Target, small ubiquitin-related modifier (SUMO): MGDEKKSNETEHINLKVLGQDNAVVQFKIKKHTPLRKLMGAYCERAGLSMQVVRFRFDGTPINETDTPTSLGMEEGDTIEVYQQQTGGYC

Starting minibinder: SPYFPEYSVDVIGFDVYRRNGKYHAKAILIDENDRRVEFYVGSADDESEIDELYERAKEVVREYLRRRRQ

Computed backbone of the complex, before any changes:
């Protein structure tokens, strides 16, 4: 109720995306924006296909339609990236 | 685009990567229409400067968005 002076529906939060090589990419994303946009930006930067990577928050897989709000993400939270295991059946 | 100043930015990425013995910083913006804009921010010789590179990238993005708001 006391947030009338803020346009907080468009407020960004800071998230970190941690790769398997311990490289971190920092993102700011609107709380109601689908995480597919963040995941897509990460994949394009890393030269990876969305088909071969998985994103997790607190151990839980992130779906493309999830948002920071829907997953209860908070300022400074980390998203972990794992490449899909493809050994043995190529 | 006649409405370029009206862009609302959904995602901003800050990437620091190593290339040719230096650390480089880029900023990535994704707007509401899935348009991607990238900025090369700068470089540094030493790993101890990575946090400063992130801060520079944030400033570049703030200035870009300030000019867009007009």
């Amino acid at each position: 109720m006391g947030d009338e002076k803020k346009s907080n529906e468009t407020e960004h939060i800071n998230l970190k995306v941690l790769g398997q090589d311990n490289a971190v990419v920092q993102f700011k994303i609107k709380k109601h924006t689908p995480l597919r946009k963040l995941m897509g930006a990460y994949c394009e930067r890393a030269g990876l296909s969305m088909q071969v990577v998985r994103f997790r928050f607190d151990g839980t897989p992130i779906n493309e339609t999830d948002t920071p709000t829907s997953l209860g993400m908070e300022e400074g939270d980390t998203i972990e990236v794992y490449q899909q295991q493809t050994g043995g059946y190529c | 685009s006649p409405y370029f100043p009206e862009y609302s930015v959904d995602v901003i990425g800050f990437d620091v990567y190593r290339r040719n013995g230096k650390y480089h910083a880029k900023a990535i913006l994704i707007d509401e229409n899935d348009r991607r804009v990238e900025f090369y921010v700068g470089s540094a010789d030493d790993e101890s400067e990575i946090d400063e590179l992130y801060e520079r990238a944030k400033e570049v993005v703030r200035e870009y968005l300030r000019r867009r708001r007009q």

The site lies between a target strand, Val24 to Lys30, and a target helix carrying Lys37, Ala41 and Arg45. The binder's first strand pairs with that strand through backbone hydrogen bonds. Below, residues are the binder's unless marked as the target's. All structures and binding effects here are computed predictions, not measurements.

## Candidate 1

The edits are Ser8Glu/Asp15Thr/Asp34Glu. Ser8 grazes target Lys30, Asp15 forms a salt bridge with target Arg45, and Asp34 pairs with target Arg36 and Lys37. Predicted binding is sharply reduced, and no reliable complex emerges. Threonine cannot keep the salt bridge, but any of the edits could be responsible.

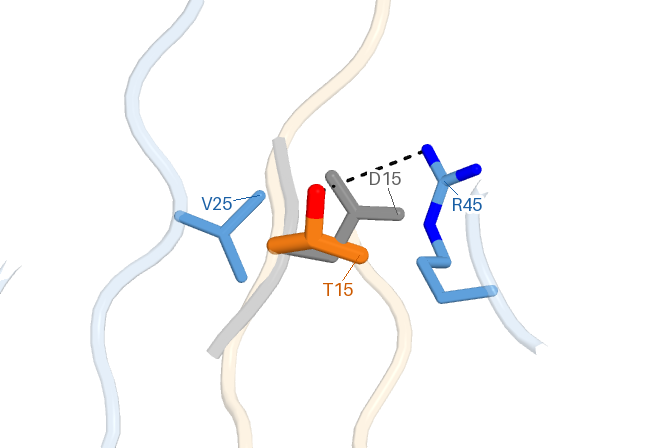
Asp15Thr near target Val25 and Arg45, with the old side chain gray, the new one orange and target residues blue. Here and below, any dashes link polar atoms that lie close in one sampled model; the description keeps to bonds found in a majority of the models.

## Candidate 2

Ile12Phe/Asp31Lys/Glu32Arg changes a strand residue resting on target Lys28 and two acids at the fringe of target Lys37. This candidate is predicted to bind far worse, with no dependable placement. Positive charges may be repelled by this lysine-rich surface, though the bulkier Phe12 could also interfere.

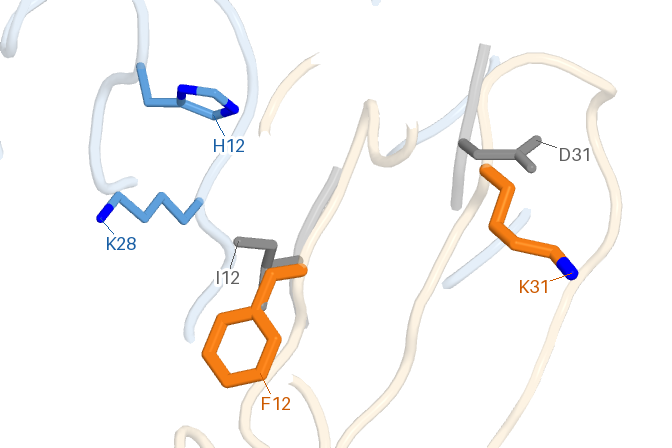
Ile12Phe and Asp31Lys with target His12 and Lys28.

## Candidate 3

In Phe14Tyr/Lys22Leu/Lys26Arg, only Phe14 starts with steady contacts, lying against target Gln26 and Lys28. Predicted binding is essentially unchanged, so the starting design remains the current lead. Tyr14 still rests on target Gln26, while Arg26 brings a like charge near target Arg45.

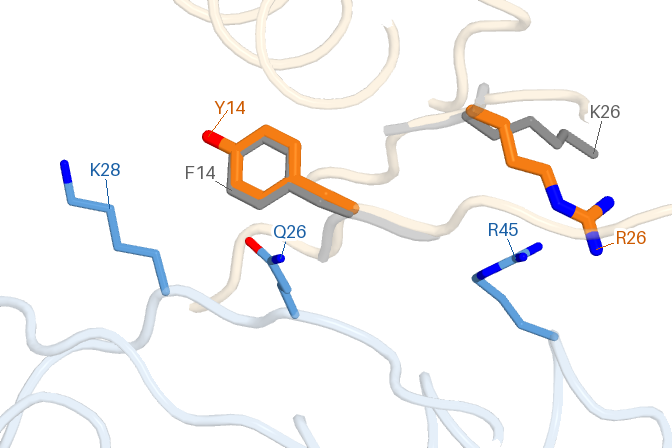
Phe14Tyr and Lys26Arg with target Gln26, Lys28 and Arg45.

## Candidate 4

Next comes Gly13Met/Val41Ala. Gly13 only brushes target Gln26 and Phe27, and Val41 is off the interface. The predicted effect is strongly positive, and this becomes the current lead. Met13 packs against target Val25, Phe27, Ala41 and Arg45, while Ala41 of the binder makes no steady contact. Methionine's flexible, nonpolar side chain probably fills a groove that glycine leaves empty.

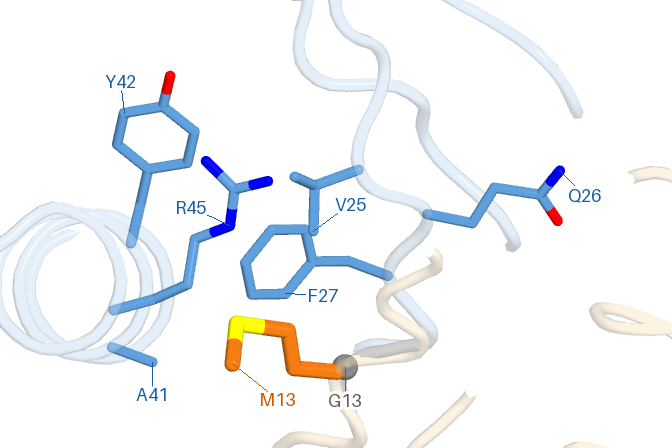
Gly13Met among target Val25, Phe27, Ala41 and Arg45.

## Candidate 5

Phe14Ile/Arg36Ala/Lys58Ser replaces the ring on target Gln26, a salt bridge to target Glu44 and a hydrogen bond to target Gln26, respectively. The candidate is predicted to bind worse. All three side-chain contacts disappear, so their separate costs are unknown.

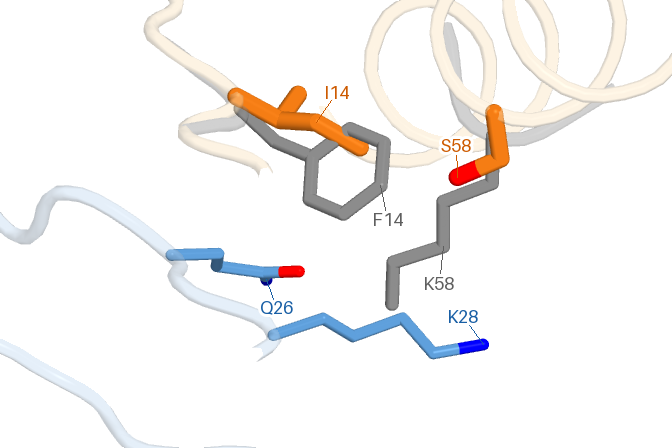
Phe14Ile and Lys58Ser beside target Gln26 and Lys28.

## Candidate 6

The edits are Glu32Lys/Tyr54Trp. Glu32 is peripheral, while Tyr54 leans on target Gln26 and hydrogen-bonds to the backbone of target Val24. Predicted binding holds about level. Trp54 keeps the packing without the hydrogen bond, suggesting that the bond is dispensable.

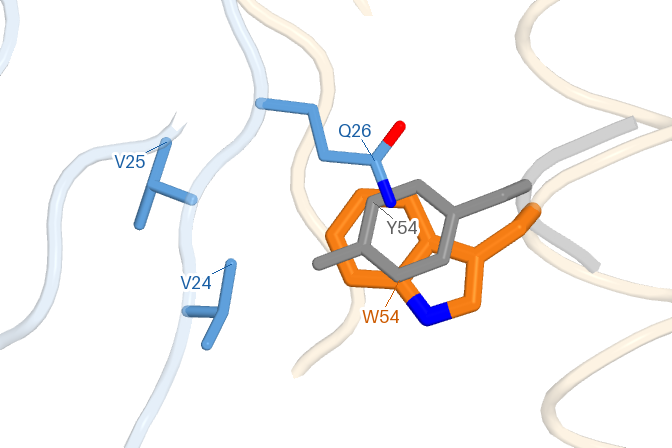
Tyr54Trp near target Val24, Val25 and Gln26.

## Candidate 7

Phe14Gln/Ile30Gln/Tyr54Leu alters both rings on target Gln26, plus an isoleucine just reaching target Ala41. The predicted effect is strongly negative. Leu54 still packs, but Gln14 retains only backbone pairing, and Asp31 loses a hydrogen bond to target Lys37. Losing the ring at 14 and making position 30 polar may both contribute.

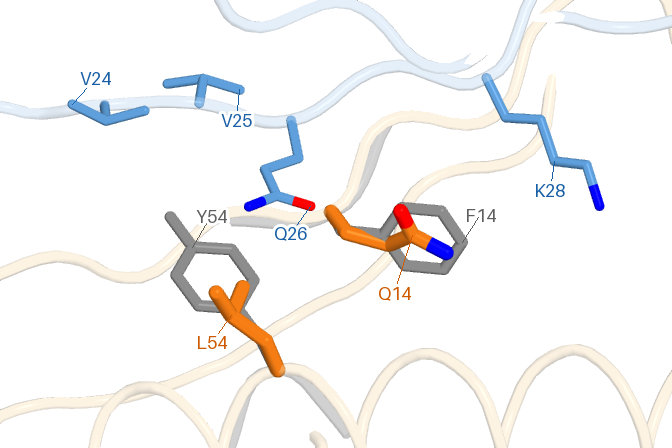
Phe14Gln and Tyr54Leu with target Val24, Gln26 and Lys28.

## Candidate 8

In Val9Ala/Phe14Val, Val9 makes a backbone hydrogen bond with target His12, and Phe14 covers target Gln26. Predicted binding is reduced. Ala9 preserves its bond, whereas Val14 no longer packs on the glutamine. Valine suits strands well but seems too short to replace the ring.

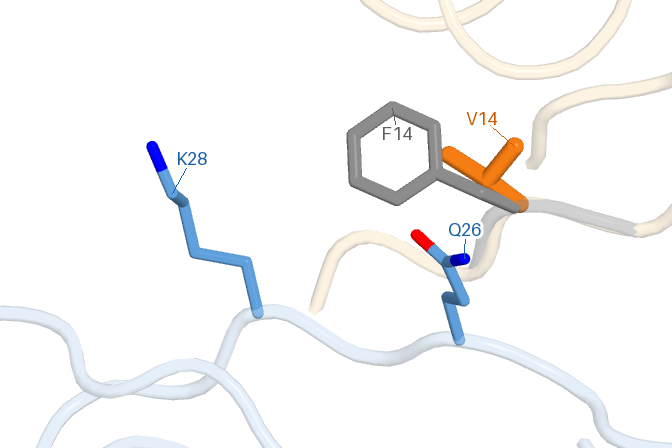
Phe14Val beside target Gln26 and Lys28.

## Candidate 9

Phe4Leu/Phe14Tyr/Tyr54Phe changes a loop residue with no steady contact and the two rings on target Gln26. This candidate is predicted to bind better and becomes the current lead. Tyr14 now also reaches target Phe27, and Phe54 keeps its packing but drops the hydrogen bond to target Val24. Tyr14 brought no gain in candidate 3, so the benefit may depend on the combination.

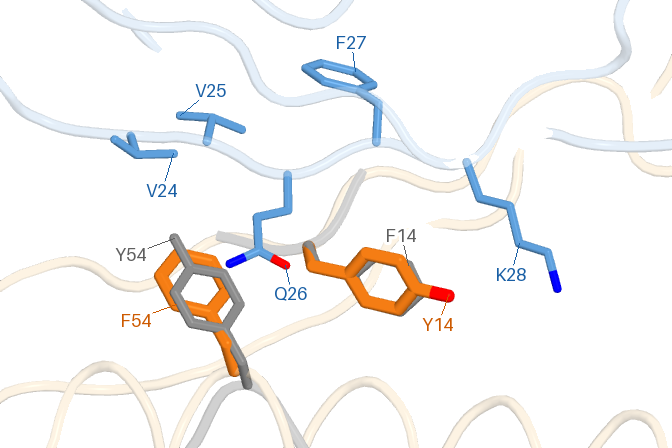
Phe14Tyr and Tyr54Phe around target Val24, Gln26 and Phe27.

## Candidate 10

Glu32Trp/Phe54Ile edits a residue skimming target Lys37 and a ring against target Gln26. There is little change in predicted binding, and the current lead stays. Ile54 maintains the packing, while Val16 and Ile50 gain contacts with target Val24. Position 54 apparently need not be aromatic.

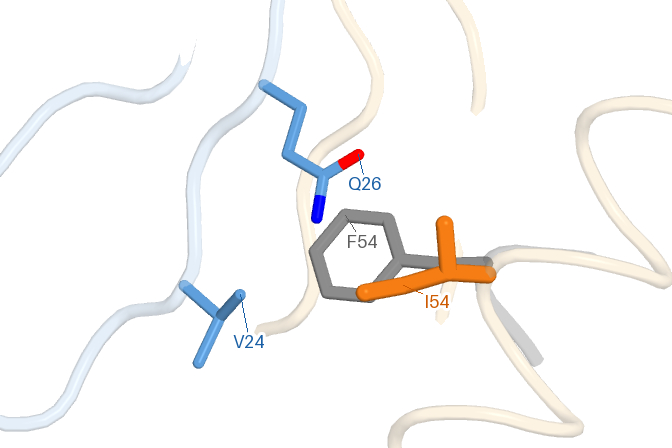
Phe54Ile near target Val24 and Gln26.

## Candidate 11

The edits are Asp10Phe/Arg36Ile. Asp10 touches target Thr33 and forms salt bridges with target Lys30 and Lys37, while Arg36 pairs with target Glu44. The predicted effect is negative. Phe10 packs on the threonine and both lysines, but the salt bridges at both edited positions vanish. Nonpolar contact seems a poor substitute here.

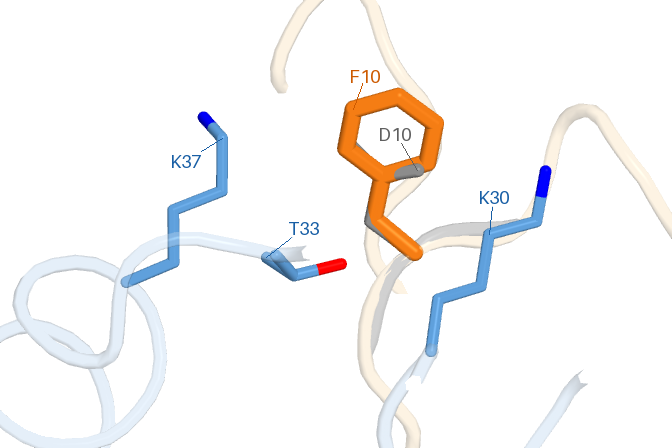
Asp10Phe among target Lys30, Thr33 and Lys37.

## Candidate 12

Asp10Tyr/Asp15Glu changes the acid between target Lys30 and Lys37 and the acid on target Arg45. Predicted binding is greatly reduced. Glu15 keeps its salt bridge, but Tyr10 forms none, and Val11 and Asp31 lose contact with target Lys37. A large ring at 10 may disturb this patch, though the longer Glu15 could share the blame.

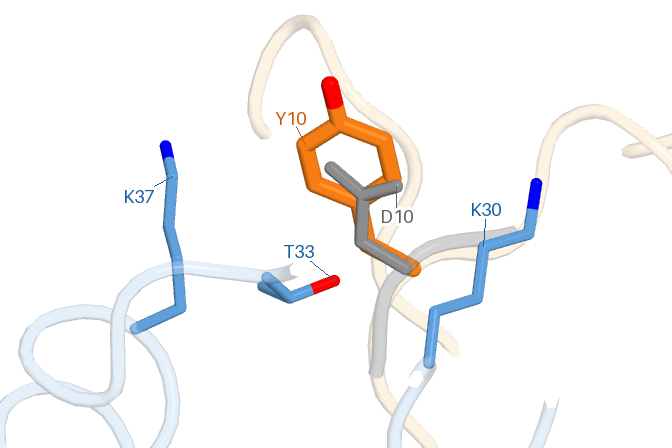
Asp10Tyr with target Lys30, Thr33 and Lys37.

## Candidate 13

Glu6Lys/Asp10His replaces a glancing contact with target His12 and, again, the acid between the target lysines. Predicted binding is about the same. His10 loses the salt bridges but hydrogen-bonds to target Thr33, and Ser8 gains a bond to target Lys30. These polar contacts may compensate, so negative charge at 10 does not appear essential.

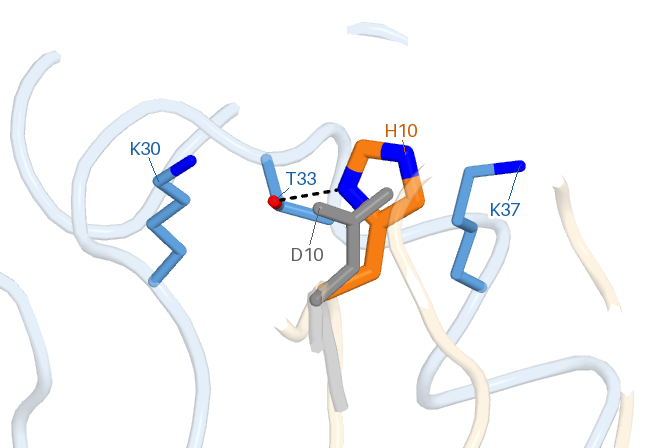
Asp10His beside target Lys30, Thr33 and Lys37.

## Candidate 14

In Tyr7Phe/Val11Ala/Met13Asn, Tyr7 has a backbone hydrogen bond with target Lys30, Val11 packs on target Phe27, Ile29 and Lys37, and Met13 occupies the groove. The candidate is predicted to bind much worse. Phe7 loses the bond, Ala11 reaches only target Ile29, and Asn13 only target Phe27. Smaller side chains probably leave the hydrophobic groove underfilled.

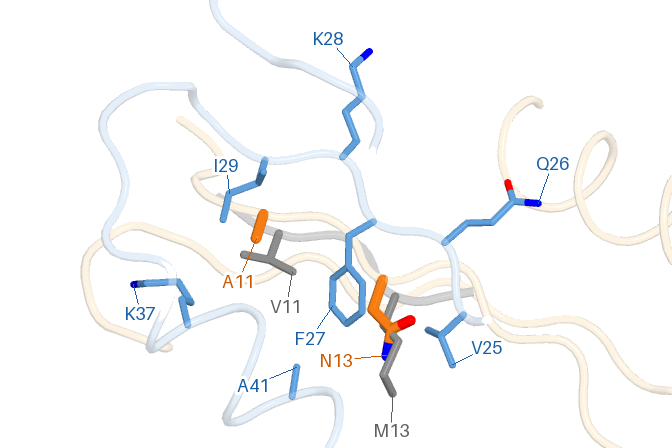
Met13Asn and Val11Ala near target Val25, Phe27, Ile29 and Ala41.

## Candidate 15

Tyr7Glu/Ser8Gln/Lys22Leu alters two loop residues by target Lys30 and a lysine off the interface. Predicted binding barely moves. Glu7 keeps the backbone hydrogen bond and touches target Thr10, which suggests that this loop tolerates varied side chains.

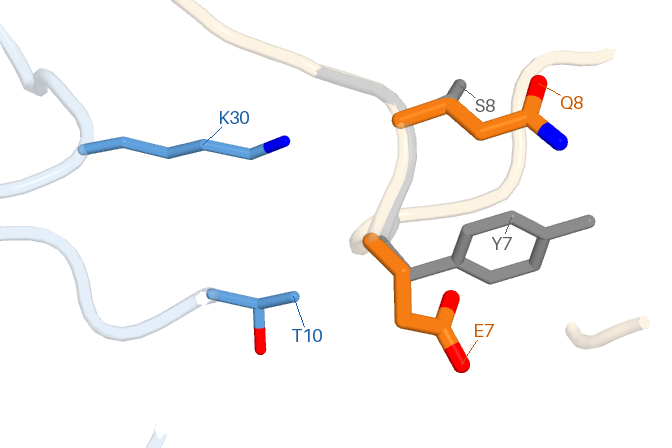
Tyr7Glu and Ser8Gln with target Thr10 and Lys30.

## Candidate 16

The edits are Tyr14Trp/Glu32Asp/Arg36Ile. Tyr14 lies on target Gln26 and Phe27, Glu32 grazes target Lys37, and Arg36 pairs with target Glu44. The predicted effect is roughly neutral. Trp14 keeps the packing and adds target Lys28. Ile36 gives up the salt bridge without an evident net cost, pointing to Asp10Phe as the likelier problem in candidate 11.

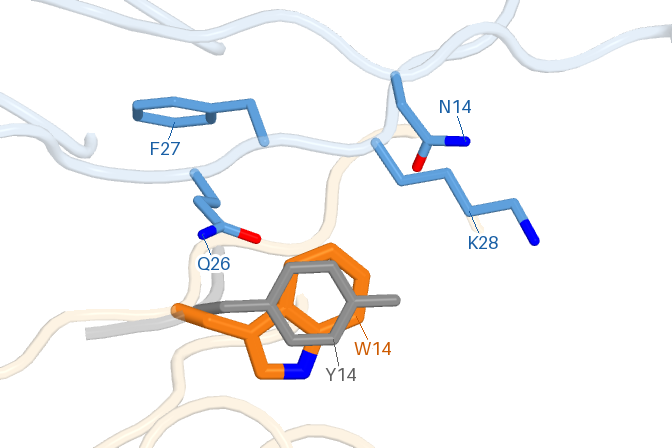
Tyr14Trp with target Gln26, Phe27 and Lys28.

## Candidate 17

Ile30Ala/Asp34Asn changes a light contact with target Lys37 and Ala41 and a salt bridge to that lysine. Predicted binding falls steeply. The binder sits differently, and neither new residue holds a steady contact. Either the lost charge or weaker support from position 30 could explain the shift.

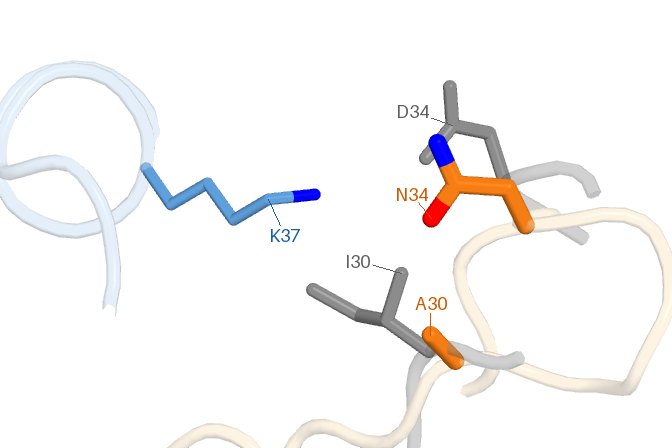
Asp34Asn and Ile30Ala near target Lys37, with the old binder laid onto the new pose.

## Candidate 18

In Glu6Thr/Tyr14Gln/Ile30Phe, Glu6 and Ile30 touch the target only lightly, while Tyr14 rests on target Gln26 and Phe27. The predicted effect is large and negative. Gln14 loses target Phe27, and Tyr7 loses its bond to target Lys30, although Phe30 packs on target Ala41. As in candidate 7, the missing ring at 14 is a suspect, but position 30 changes too.

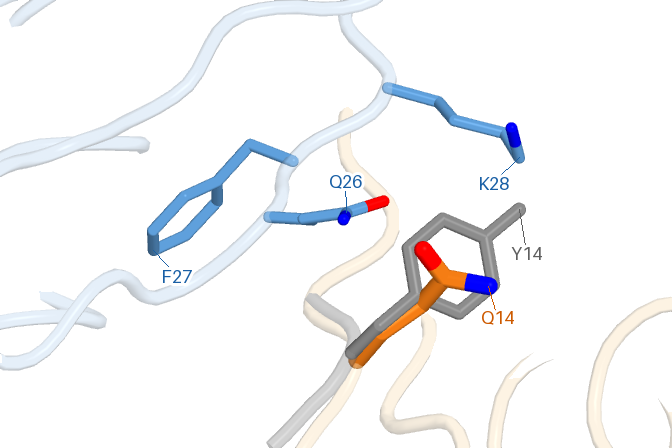
Tyr14Gln beside target Gln26, Phe27 and Lys28.

## Candidate 19

Met13Gly/Tyr14Phe/Phe54Tyr restores the starting residues in the groove and around target Gln26. This candidate is predicted to bind far worse. Tyr54 regains its bond to target Val24, but Gly13 leaves the groove empty and Lys58 lets go of target Gln26. Since Val41Ala is still present, the result supports Met13 as the main source of candidate 4's gain.

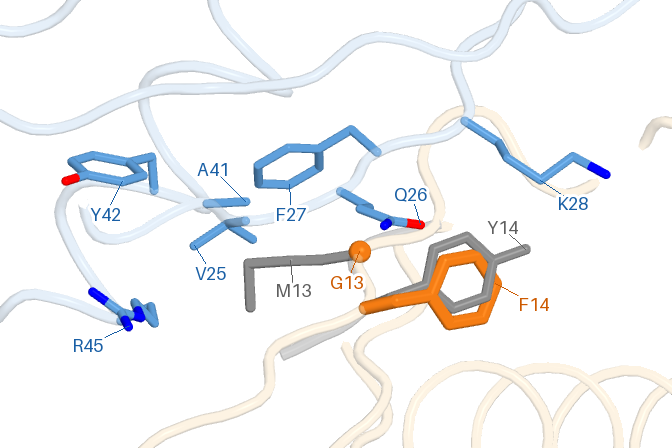
Met13Gly and Tyr14Phe with target Val25, Gln26, Phe27 and Arg45.

## What the target wants

The best design is candidate 9, which carries Phe4Leu/Gly13Met/Phe14Tyr/Val41Ala/Tyr54Phe and is predicted to bind far better than the start, with a confidently modelled interface.

Final sequence: SPYLPEYSVDVIMYDVYRRNGKYHAKAILIDENDRRVEFYAGSADDESEIDELFERAKEVVREYLRRRRQ

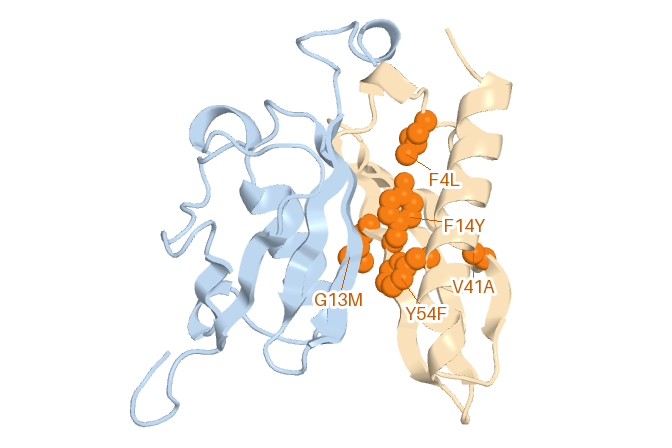
The whole final complex, with the target pale blue, the binder pale orange and side chains that differ from the start as orange spheres.

The predictions favor a binder strand paired with the target through the backbones of positions 10, 12 and 14, with Val11 and a long hydrophobic residue such as Met13 filling the groove around target Phe27. Position 14 does best with an aromatic ring over target Gln26, while position 54 accepts either a ring or isoleucine.

Around the groove, the predictions favor aspartate or histidine at 10 and keeping Asp15 and Asp34 opposite target Arg45 and Lys37. Ile30 also seems worth keeping, although it and these two acids are only ever edited alongside other residues. Positions 7, 32 and 36 appear more forgiving. The choices to avoid are small or polar residues in the groove, a nonaromatic residue at 14, and phenylalanine or tyrosine at 10.